Engineer: The target is a putative alcohol dehydrogenase transcription factor myb/sant-like protein from Aphidini.

Target sequence: MSSSKKEWTIDETHKLISDYENNPCLWNPKDIKYKDKLARGEAVRQLAVSFNTSECEIQRKLYGLRNQHAGETRKEKITRTGQGADEMYKSKWIYFESLKFLSTEGNVGRKL

Starting binder: HSIQEEISAIIKKLYRIYDDLEDIVIVINDIVKILEKMAEETESSEEKEEIEKIISSLDKILDSLLDIMNKIHEIILELQKLQ

The predicted pose of the binder on its target:
Amino acid sequence: MSSSKKEWTIDETHKLISDYENNPCLWNPKDIKYKDKLARGEAVRQLAVSFNTSECEIQRKLYGLRNQHAGETRKEKITRTGQGADEMYKSKWIYFESLKFLSTEGNVGRKL
Amino acid sequence: HSIQEEISAIIKKLYRIYDDLEDIVIVINDIVKILEKMAEETESSEEKEEIEKIISSLDKILDSLLDIMNKIHEIILELQKLQ
Repeated sequence: MSSSKKEWTIDETHKLISDYENNPCLWNPKDIKYKDKLARGEAVRQLAVSFNTSECEIQRKLYGLRNQHAGETRKEKITRTGQGADEMYKSKWIYFESLKFLSTEGNVGRKL
Repeated sequence: HSIQEEISAIIKKLYRIYDDLEDIVIVINDIVKILEKMAEETESSEEKEEIEKIISSLDKILDSLLDIMNKIHEIILELQKLQ
């Protein structure tokens, strides 16, 4: 399927993150529907309708958010666990705080 | 008005640049994942140290990209105030 990349504004990205958090089957391994392929597929479909884009584009954007969140989390963890205290890294990514639910509620992020 | 249309067009171009930088960040993070797996699997402490230095260099690049992306967002917000 040919997918065109949607232009995601700051406001749309914040809304997507909020909707993502409210769909725990997509990110929380403890959610009863986490391994339910039909429920996950329906959640992605509903997001695609909500943002007037394809399911493929939703999956691409959510993967990018998880990827960057994992990278920023890794960098904070490295400086916290054994590097010098005067080199502590703190993420400056504008979406890092809104994606904290990926670290606090879920164990390891799952790709869509 | 032509000025308002020009501001909107500039904002769209800046969002495009931001999105392209995100794609670069995603690829670099994927490369770091591969390098971390290689560092875990190697039995040579010298190779492990070299791989970790490469990861550190990539992290500095990621930090610079994030700084650029944040500045682009600041400019977008400033332009939106002119509308």

Analyst: All structures and binding changes here are computed predictions, not laboratory measurements.

Engineer: What happens with Asp19 to Ser and Lys71 to Asp in the binder?

Analyst: Asp19 rests against target Lys5 with a backbone hydrogen bond, while Lys71 has no stable partner. The mutant ranks higher and becomes the incumbent, the design to build on. Ser19 hydrogen-bonds to Lys5 and Asp71 stays unengaged, so neither clearly explains the gain.

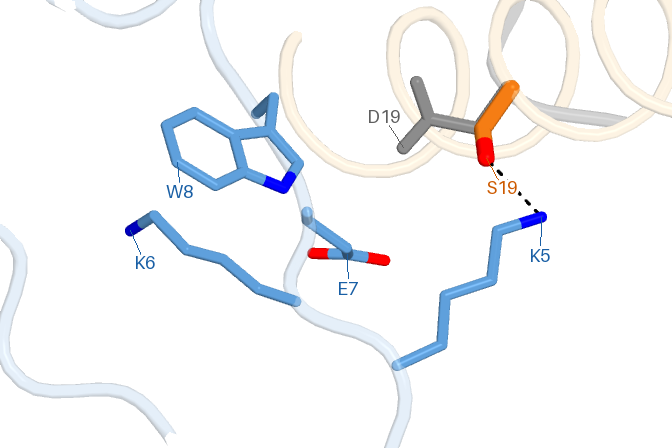
Asp19 to Ser near target Lys5 and Trp8, with the old side chain gray, the new one orange and target residues blue. Each close-up shows one of several predicted models, with close polar atoms joined by dashes; only those that persist from model to model count as bonds in the text.

Engineer: And Ser19 to Pro, Glu22 to Asp and Glu36 to Tyr?

Analyst: Ser19 bonds to target Lys5, and the glutamates form salt bridges with target Lys61 and Arg74. Predicted affinity is far lower. No reliable pose emerges; proline may disrupt the first helix.

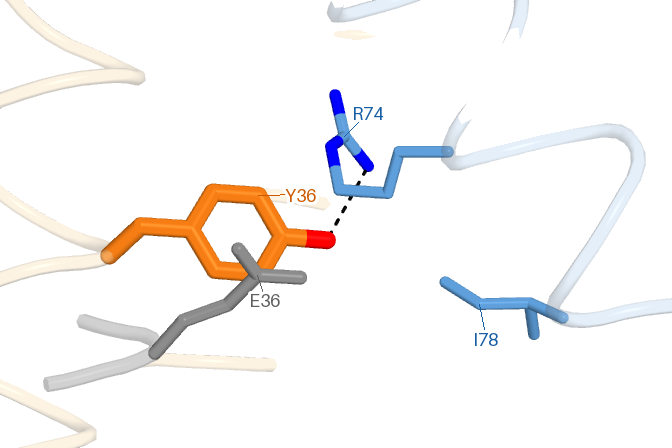
Glu36 to Tyr beside target Arg74 and Ile78.

Engineer: What about Glu22 to Arg, Asp30 to Leu and Asp59 to Asn?

Analyst: Glu22 pairs with target Lys61, Asp30 hydrogen-bonds to target Tyr63 and Asn67, and Asp59 pairs with target Arg74. This ranks far worse. Its placement is uncertain, but removing three acids probably suits this basic surface poorly.

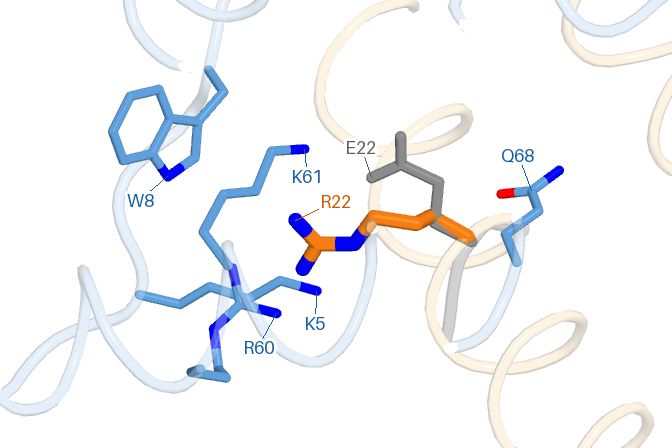
Glu22 to Arg, overlaid on the earlier pose, near target Arg60 and Lys61.

Engineer: How do Lys33 to His and Asp59 to Gly fare?

Analyst: Lys33 grazes target Tyr63 and Asn67; Asp59 bridges to target Arg74 and leans on target Lys75. The pair is predicted to weaken binding greatly. Neither replacement holds a contact, and binder Val32 leaves Arg74. The lost charge and glycine's flexibility could both matter.

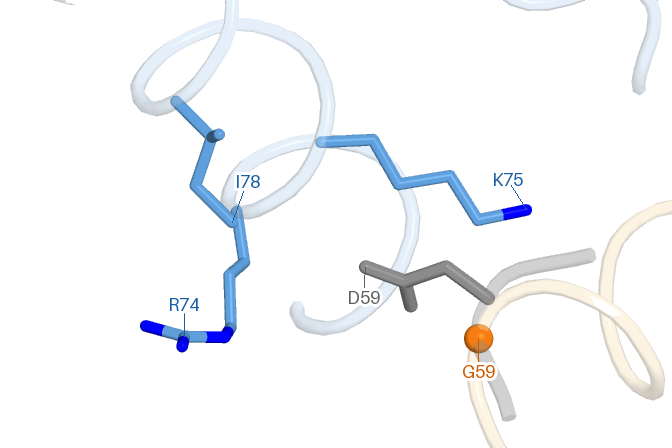
Asp59 to Gly beside target Arg74 and Lys75.

Engineer: Tyr18 to Lys, Ser19 to Pro and Met69 to Tyr?

Analyst: Tyr18 skims target Trp93 through Tyr95, Ser19 bonds to target Lys5, and Met69 brushes target Gln68. The mutant ranks much lower. Lys18 and Tyr69 make only glancing contacts, while Pro19 touches Lys5 without the hydrogen bond and may strain its helix.

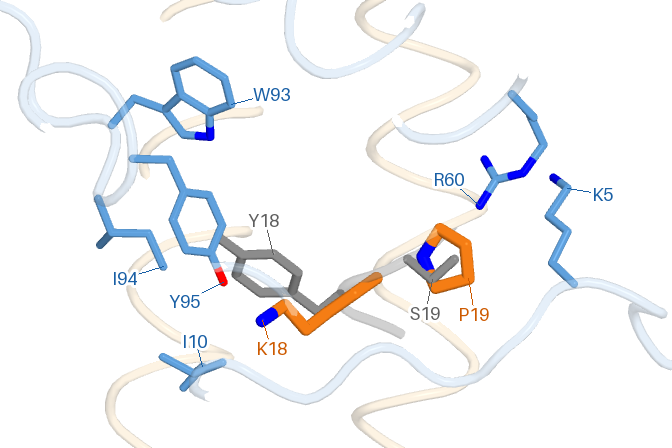
Ser19 to Pro and Tyr18 to Lys near target Lys5, Ile10 and Trp93.

Engineer: What does Leu66 to Phe do alone?

Analyst: Leu66, on the second helix, sits against target Lys92 and Trp93. Predicted affinity is much lower. Phe66 keeps Trp93 but trades Lys92 for target Glu72, perhaps an unfavorable neighbor for a nonpolar ring.

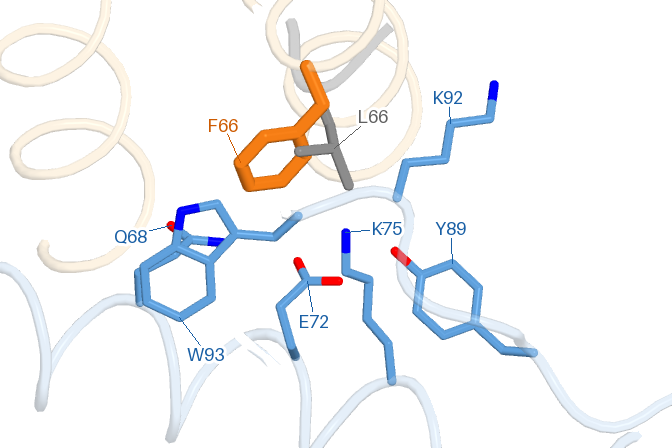
Leu66 to Phe among target Glu72, Lys92 and Trp93.

Engineer: And Asp59 to Gln?

Analyst: Asp59 holds the salt bridge to target Arg74. This mutation ranks far worse. Gln59 hardly reaches target Arg74 or Lys75, and binder Val32 and Ile26 lose packing, suggesting that the charge pair steadies the surrounding interface.

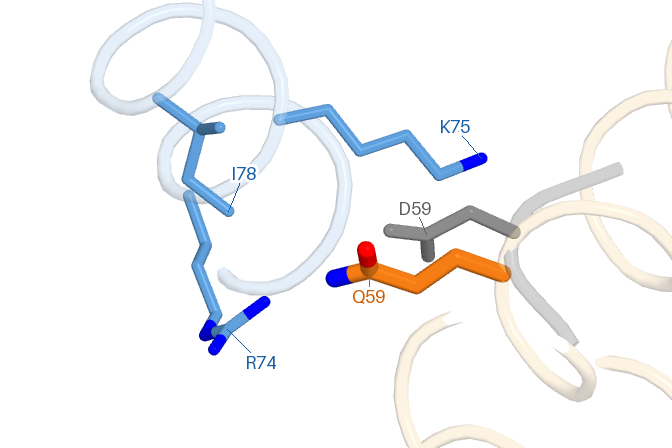
Asp59 to Gln facing target Arg74 and Lys75.

Engineer: What about Ser19 to Tyr with Met69 to His?

Analyst: Ser19 bonds to target Lys5, and Met69 grazes target Gln68. The mutant ranks lower. Tyr19 lies against target Glu7 and Trp8, bonding to the latter's backbone, while His69 finds no lasting partner. The new contacts may not repay the lost Lys5 bond.

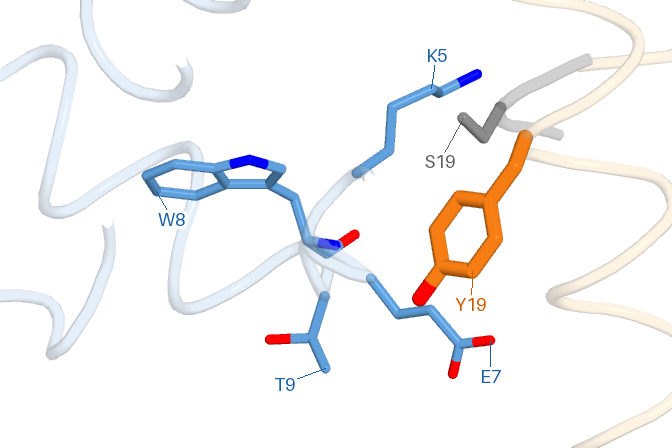
Ser19 to Tyr near target Lys5, Glu7 and Trp8.

Engineer: Glu22 to Asp with Leu66 to Ile?

Analyst: Glu22 pairs with target Lys61; Leu66 meets target Lys92 and Trp93. These mutations are predicted to weaken binding sharply. Both replacements keep their partners, but binder Ile26 and Asn29 lose contacts with target Asn67, and binder Asp63 approaches the like-charged target Glu72. Small shape changes may disturb the wider fit.

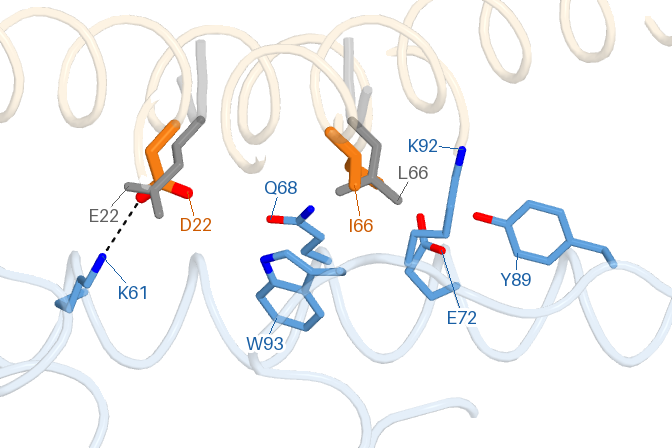
Leu66 to Ile and Glu22 to Asp with target Lys61, Lys92 and Trp93.

Engineer: How about Tyr15 to His and Asp59 to Glu?

Analyst: Tyr15 covers target Thr9 and Ile10 and bonds to the Ile10 backbone; Asp59 engages target Arg74 and Lys75. This ranks far lower. The hydrogen bond and salt bridge survive, but packing against Ile10 and Lys75 goes, as does binder Val32's contact, which may explain the drop.

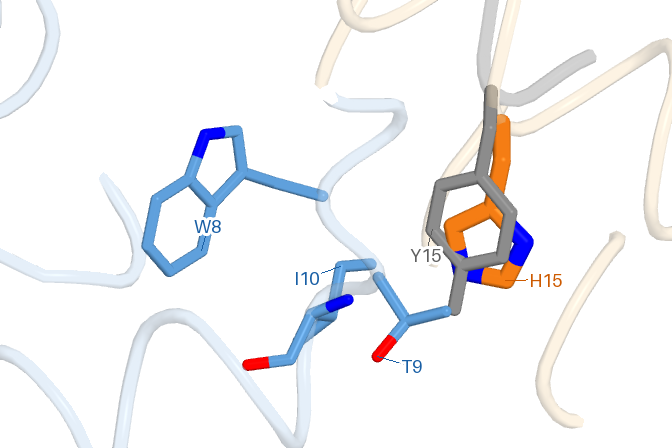
Tyr15 to His beside target Thr9 and Ile10.

Engineer: Ser19 to Glu, Glu22 to Tyr and Leu62 to Glu?

Analyst: Ser19 and Glu22 hold target Lys5 and Lys61, while Leu62 skims target Arg74 and Lys75. Predicted affinity is lower. Glu19 takes over Lys61, and Tyr22 reaches target Gly64, Gln68 and Trp93. Glu62 pairs with Lys75 but lies near target Glu72, so repulsion may offset the additions.

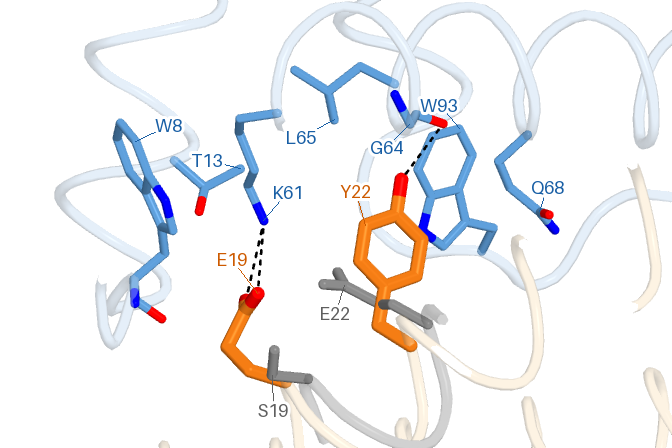
Glu22 to Tyr and Ser19 to Glu near target Trp8, Lys61, Gln68 and Trp93.

Engineer: What does Gln80 to Lys do?

Analyst: Gln80, near the end of the second helix, has no regular target contact. The mutant ranks better and becomes the incumbent. Lys80 forms a salt bridge with target Asp11, which likely accounts for the gain.

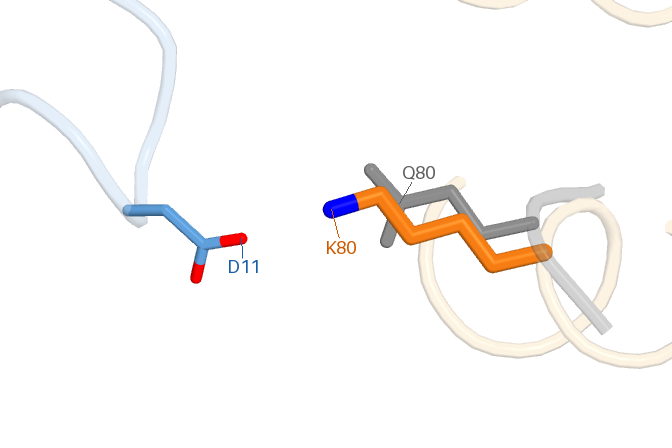
Gln80 to Lys facing target Asp11.

Engineer: And Asp63 to Ser?

Analyst: Asp63 pairs with target Lys75. Predicted affinity is essentially unchanged, so the incumbent stays. Ser63 only brushes Lys75, suggesting that this bridge adds little, as is common when water competes for the charges.

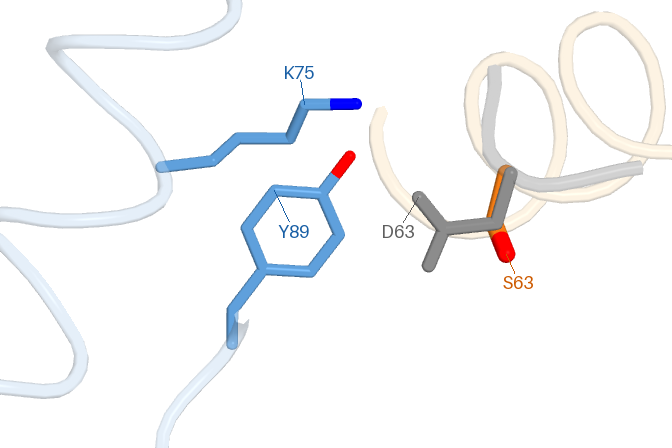
Asp63 to Ser near target Lys75 and Tyr89.

Engineer: Glu40 to Asp, Asp59 to Glu and Leu66 to Tyr?

Analyst: Glu40 has no stable partner, Asp59 engages target Arg74 and Lys75, and Leu66 meets target Lys92 and Trp93. The mutant ranks about level and is not kept. Glu59 retains the Arg74 bridge; Tyr66 lies against target Glu72 and Trp93 and hydrogen-bonds to target Gln68. Gains and losses may cancel.

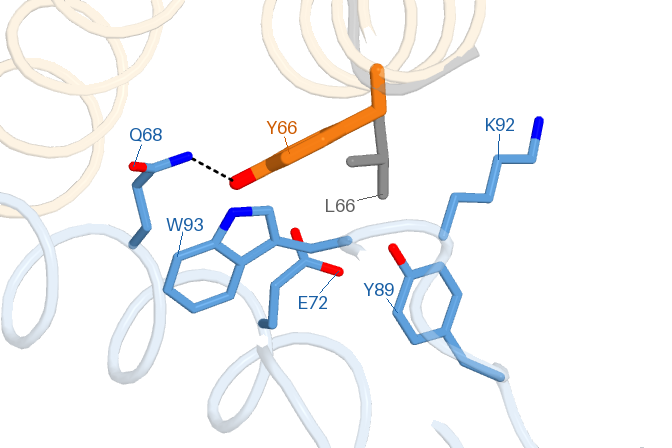
Leu66 to Tyr among target Gln68, Glu72 and Trp93.

Engineer: What if Val32 to Ile accompanies Asp59 to Glu and Leu66 to Tyr?

Analyst: Val32 rests on target Arg74, and the other two start as before. Again the ranking hardly moves, and the incumbent stands. Ile32 only grazes Arg74, while Glu59 and Tyr66 repeat their contacts. A longer acid at 59 seems tolerable in this company.

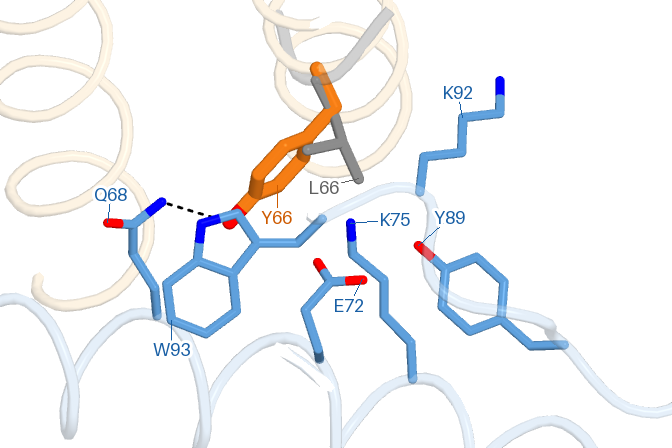
Leu66 to Tyr with target Gln68, Glu72, Lys75 and Trp93.

Engineer: Asp20 to Glu, Asp59 to Lys and Leu66 to Pro?

Analyst: Asp20 brushes target Lys5, Asp59 pairs with target Arg74, and Leu66 meets target Lys92 and Trp93. This ranks much worse. The binder shifts, with Lys59 unengaged and the other two making faint contacts. Charge reversal and a proline within the helix are both plausible causes.

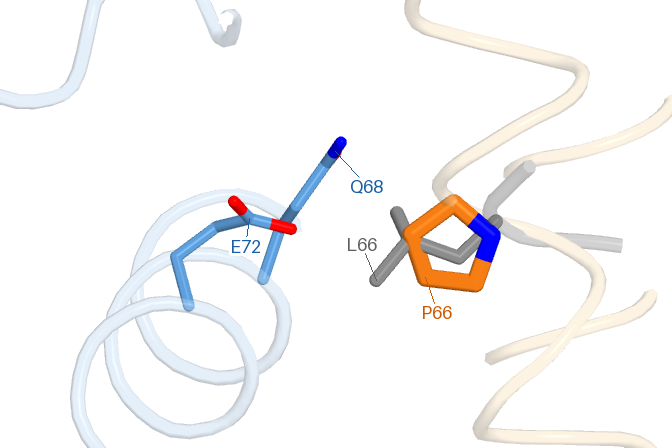
Leu66 to Pro near target Gln68 and Glu72, with the old binder overlaid on the new pose.

Engineer: Asp20 to Asn, Leu62 to Met and Leu66 to Tyr?

Analyst: Asp20 grazes target Lys5, Leu62 skims target Arg74 and Lys75, and Leu66 sits on target Lys92 and Trp93. The combination is predicted to strengthen binding and becomes the incumbent. Asn20 and Met62 touch little, while Tyr66 again meets target Gln68, Glu72 and Trp93. Binder Ile26 gains Gln68, and binder Asp63 switches from Lys75 to Lys92. Tyrosine's hydrogen bond may supply what phenylalanine lacks, though its contribution is not isolated.

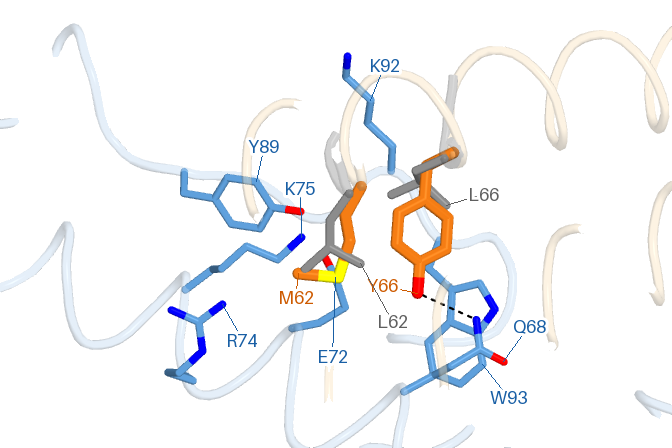
Leu66 to Tyr and Leu62 to Met near target Gln68, Arg74, Lys75 and Trp93.

Engineer: How does Ile26 to Val compare?

Analyst: Ile26 nestles against target Gly64, Asn67 and Gln68. Predicted affinity is about the same, so isoleucine stays. Val26 keeps the first two and exchanges Gln68 for target Tyr63, apparently an even trade.

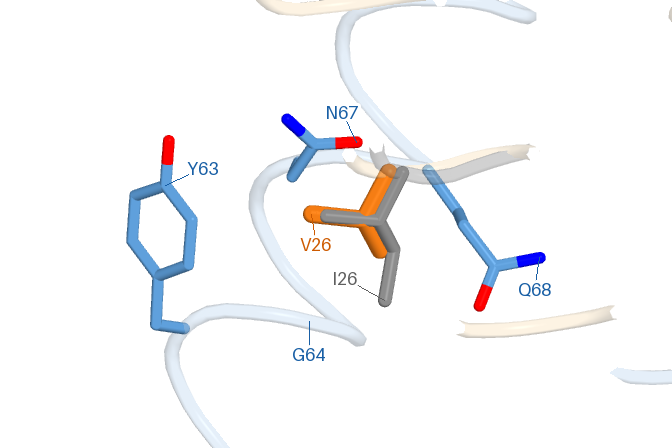
Ile26 to Val against target Tyr63, Gly64, Asn67 and Gln68.

Engineer: And Tyr15 to Asn, Ser19 to Ile and Glu22 to Gln?

Analyst: Tyr15 covers target Thr9 and Ile10, Ser19 bonds to target Lys5, and Glu22 pairs with target Lys61. The mutant ranks far lower. Asn15 and Ile19 reach target Trp8, and Gln22 touches target Gln68, probably poor compensation for losing the ring's packing and both lysine interactions.

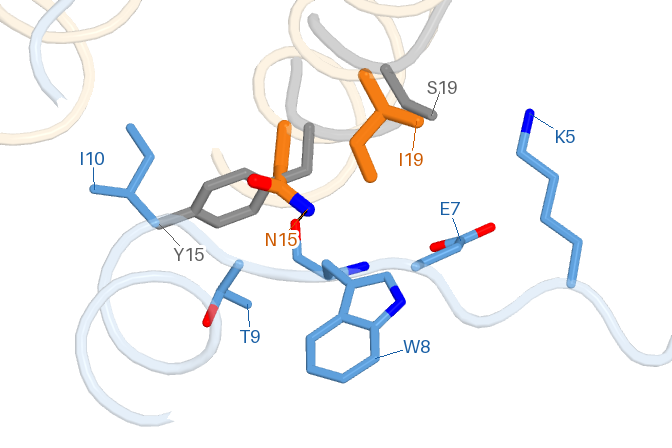
Tyr15 to Asn and Ser19 to Ile near target Lys5, Trp8 and Ile10.

Engineer: Which design ranks best overall?

Analyst: It carries Asp19 to Ser, Asp20 to Asn, Leu62 to Met, Leu66 to Tyr, Lys71 to Asp and Gln80 to Lys. It ranks far higher than the start, with a confidently predicted interface.

Final binder: HSIQEEISAIIKKLYRIYSNLEDIVIVINDIVKILEKMAEETESSEEKEEIEKIISSLDKIMDSLYDIMNDIHEIILELKKLQ

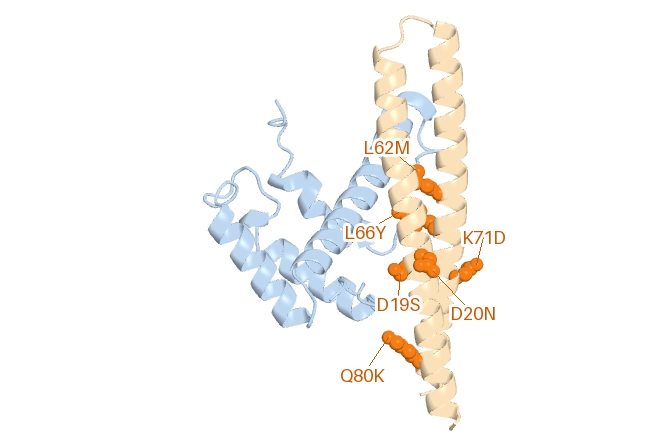
The final complex, with the target pale blue, the binder pale orange and side chains that differ from the start as orange spheres.

Engineer: What does this target want from a binder?

Analyst: The predictions favor acids facing its basic residues: binder Asp59 at target Arg74, Glu22 at target Lys61, and the untested Asp23 at target Lys5 and Arg60 and Asp67 at target Lys92. Position 59 has the clearest support, whereas binder Asp63 appears dispensable before its switch of partner. Opposite target Asp11, they favor lysine at 80.

For packing, they favor binder Tyr15 over target Thr9 and Ile10, isoleucine or valine at 26 against target Gly64 and Asn67, and, alongside its companion mutations, Tyr66 between target Gln68 and Trp93. A small polar residue seems to suit position 19. Binder Asn29 and Asp30 add hydrogen bonds to target Asn67.

The predictions argue against removing the negative charge at 59 or placing phenylalanine at 66. Every mutant that replaces binder Tyr15 or Glu22, or puts proline in a helix, also ranks worse, although those mutations always come with others.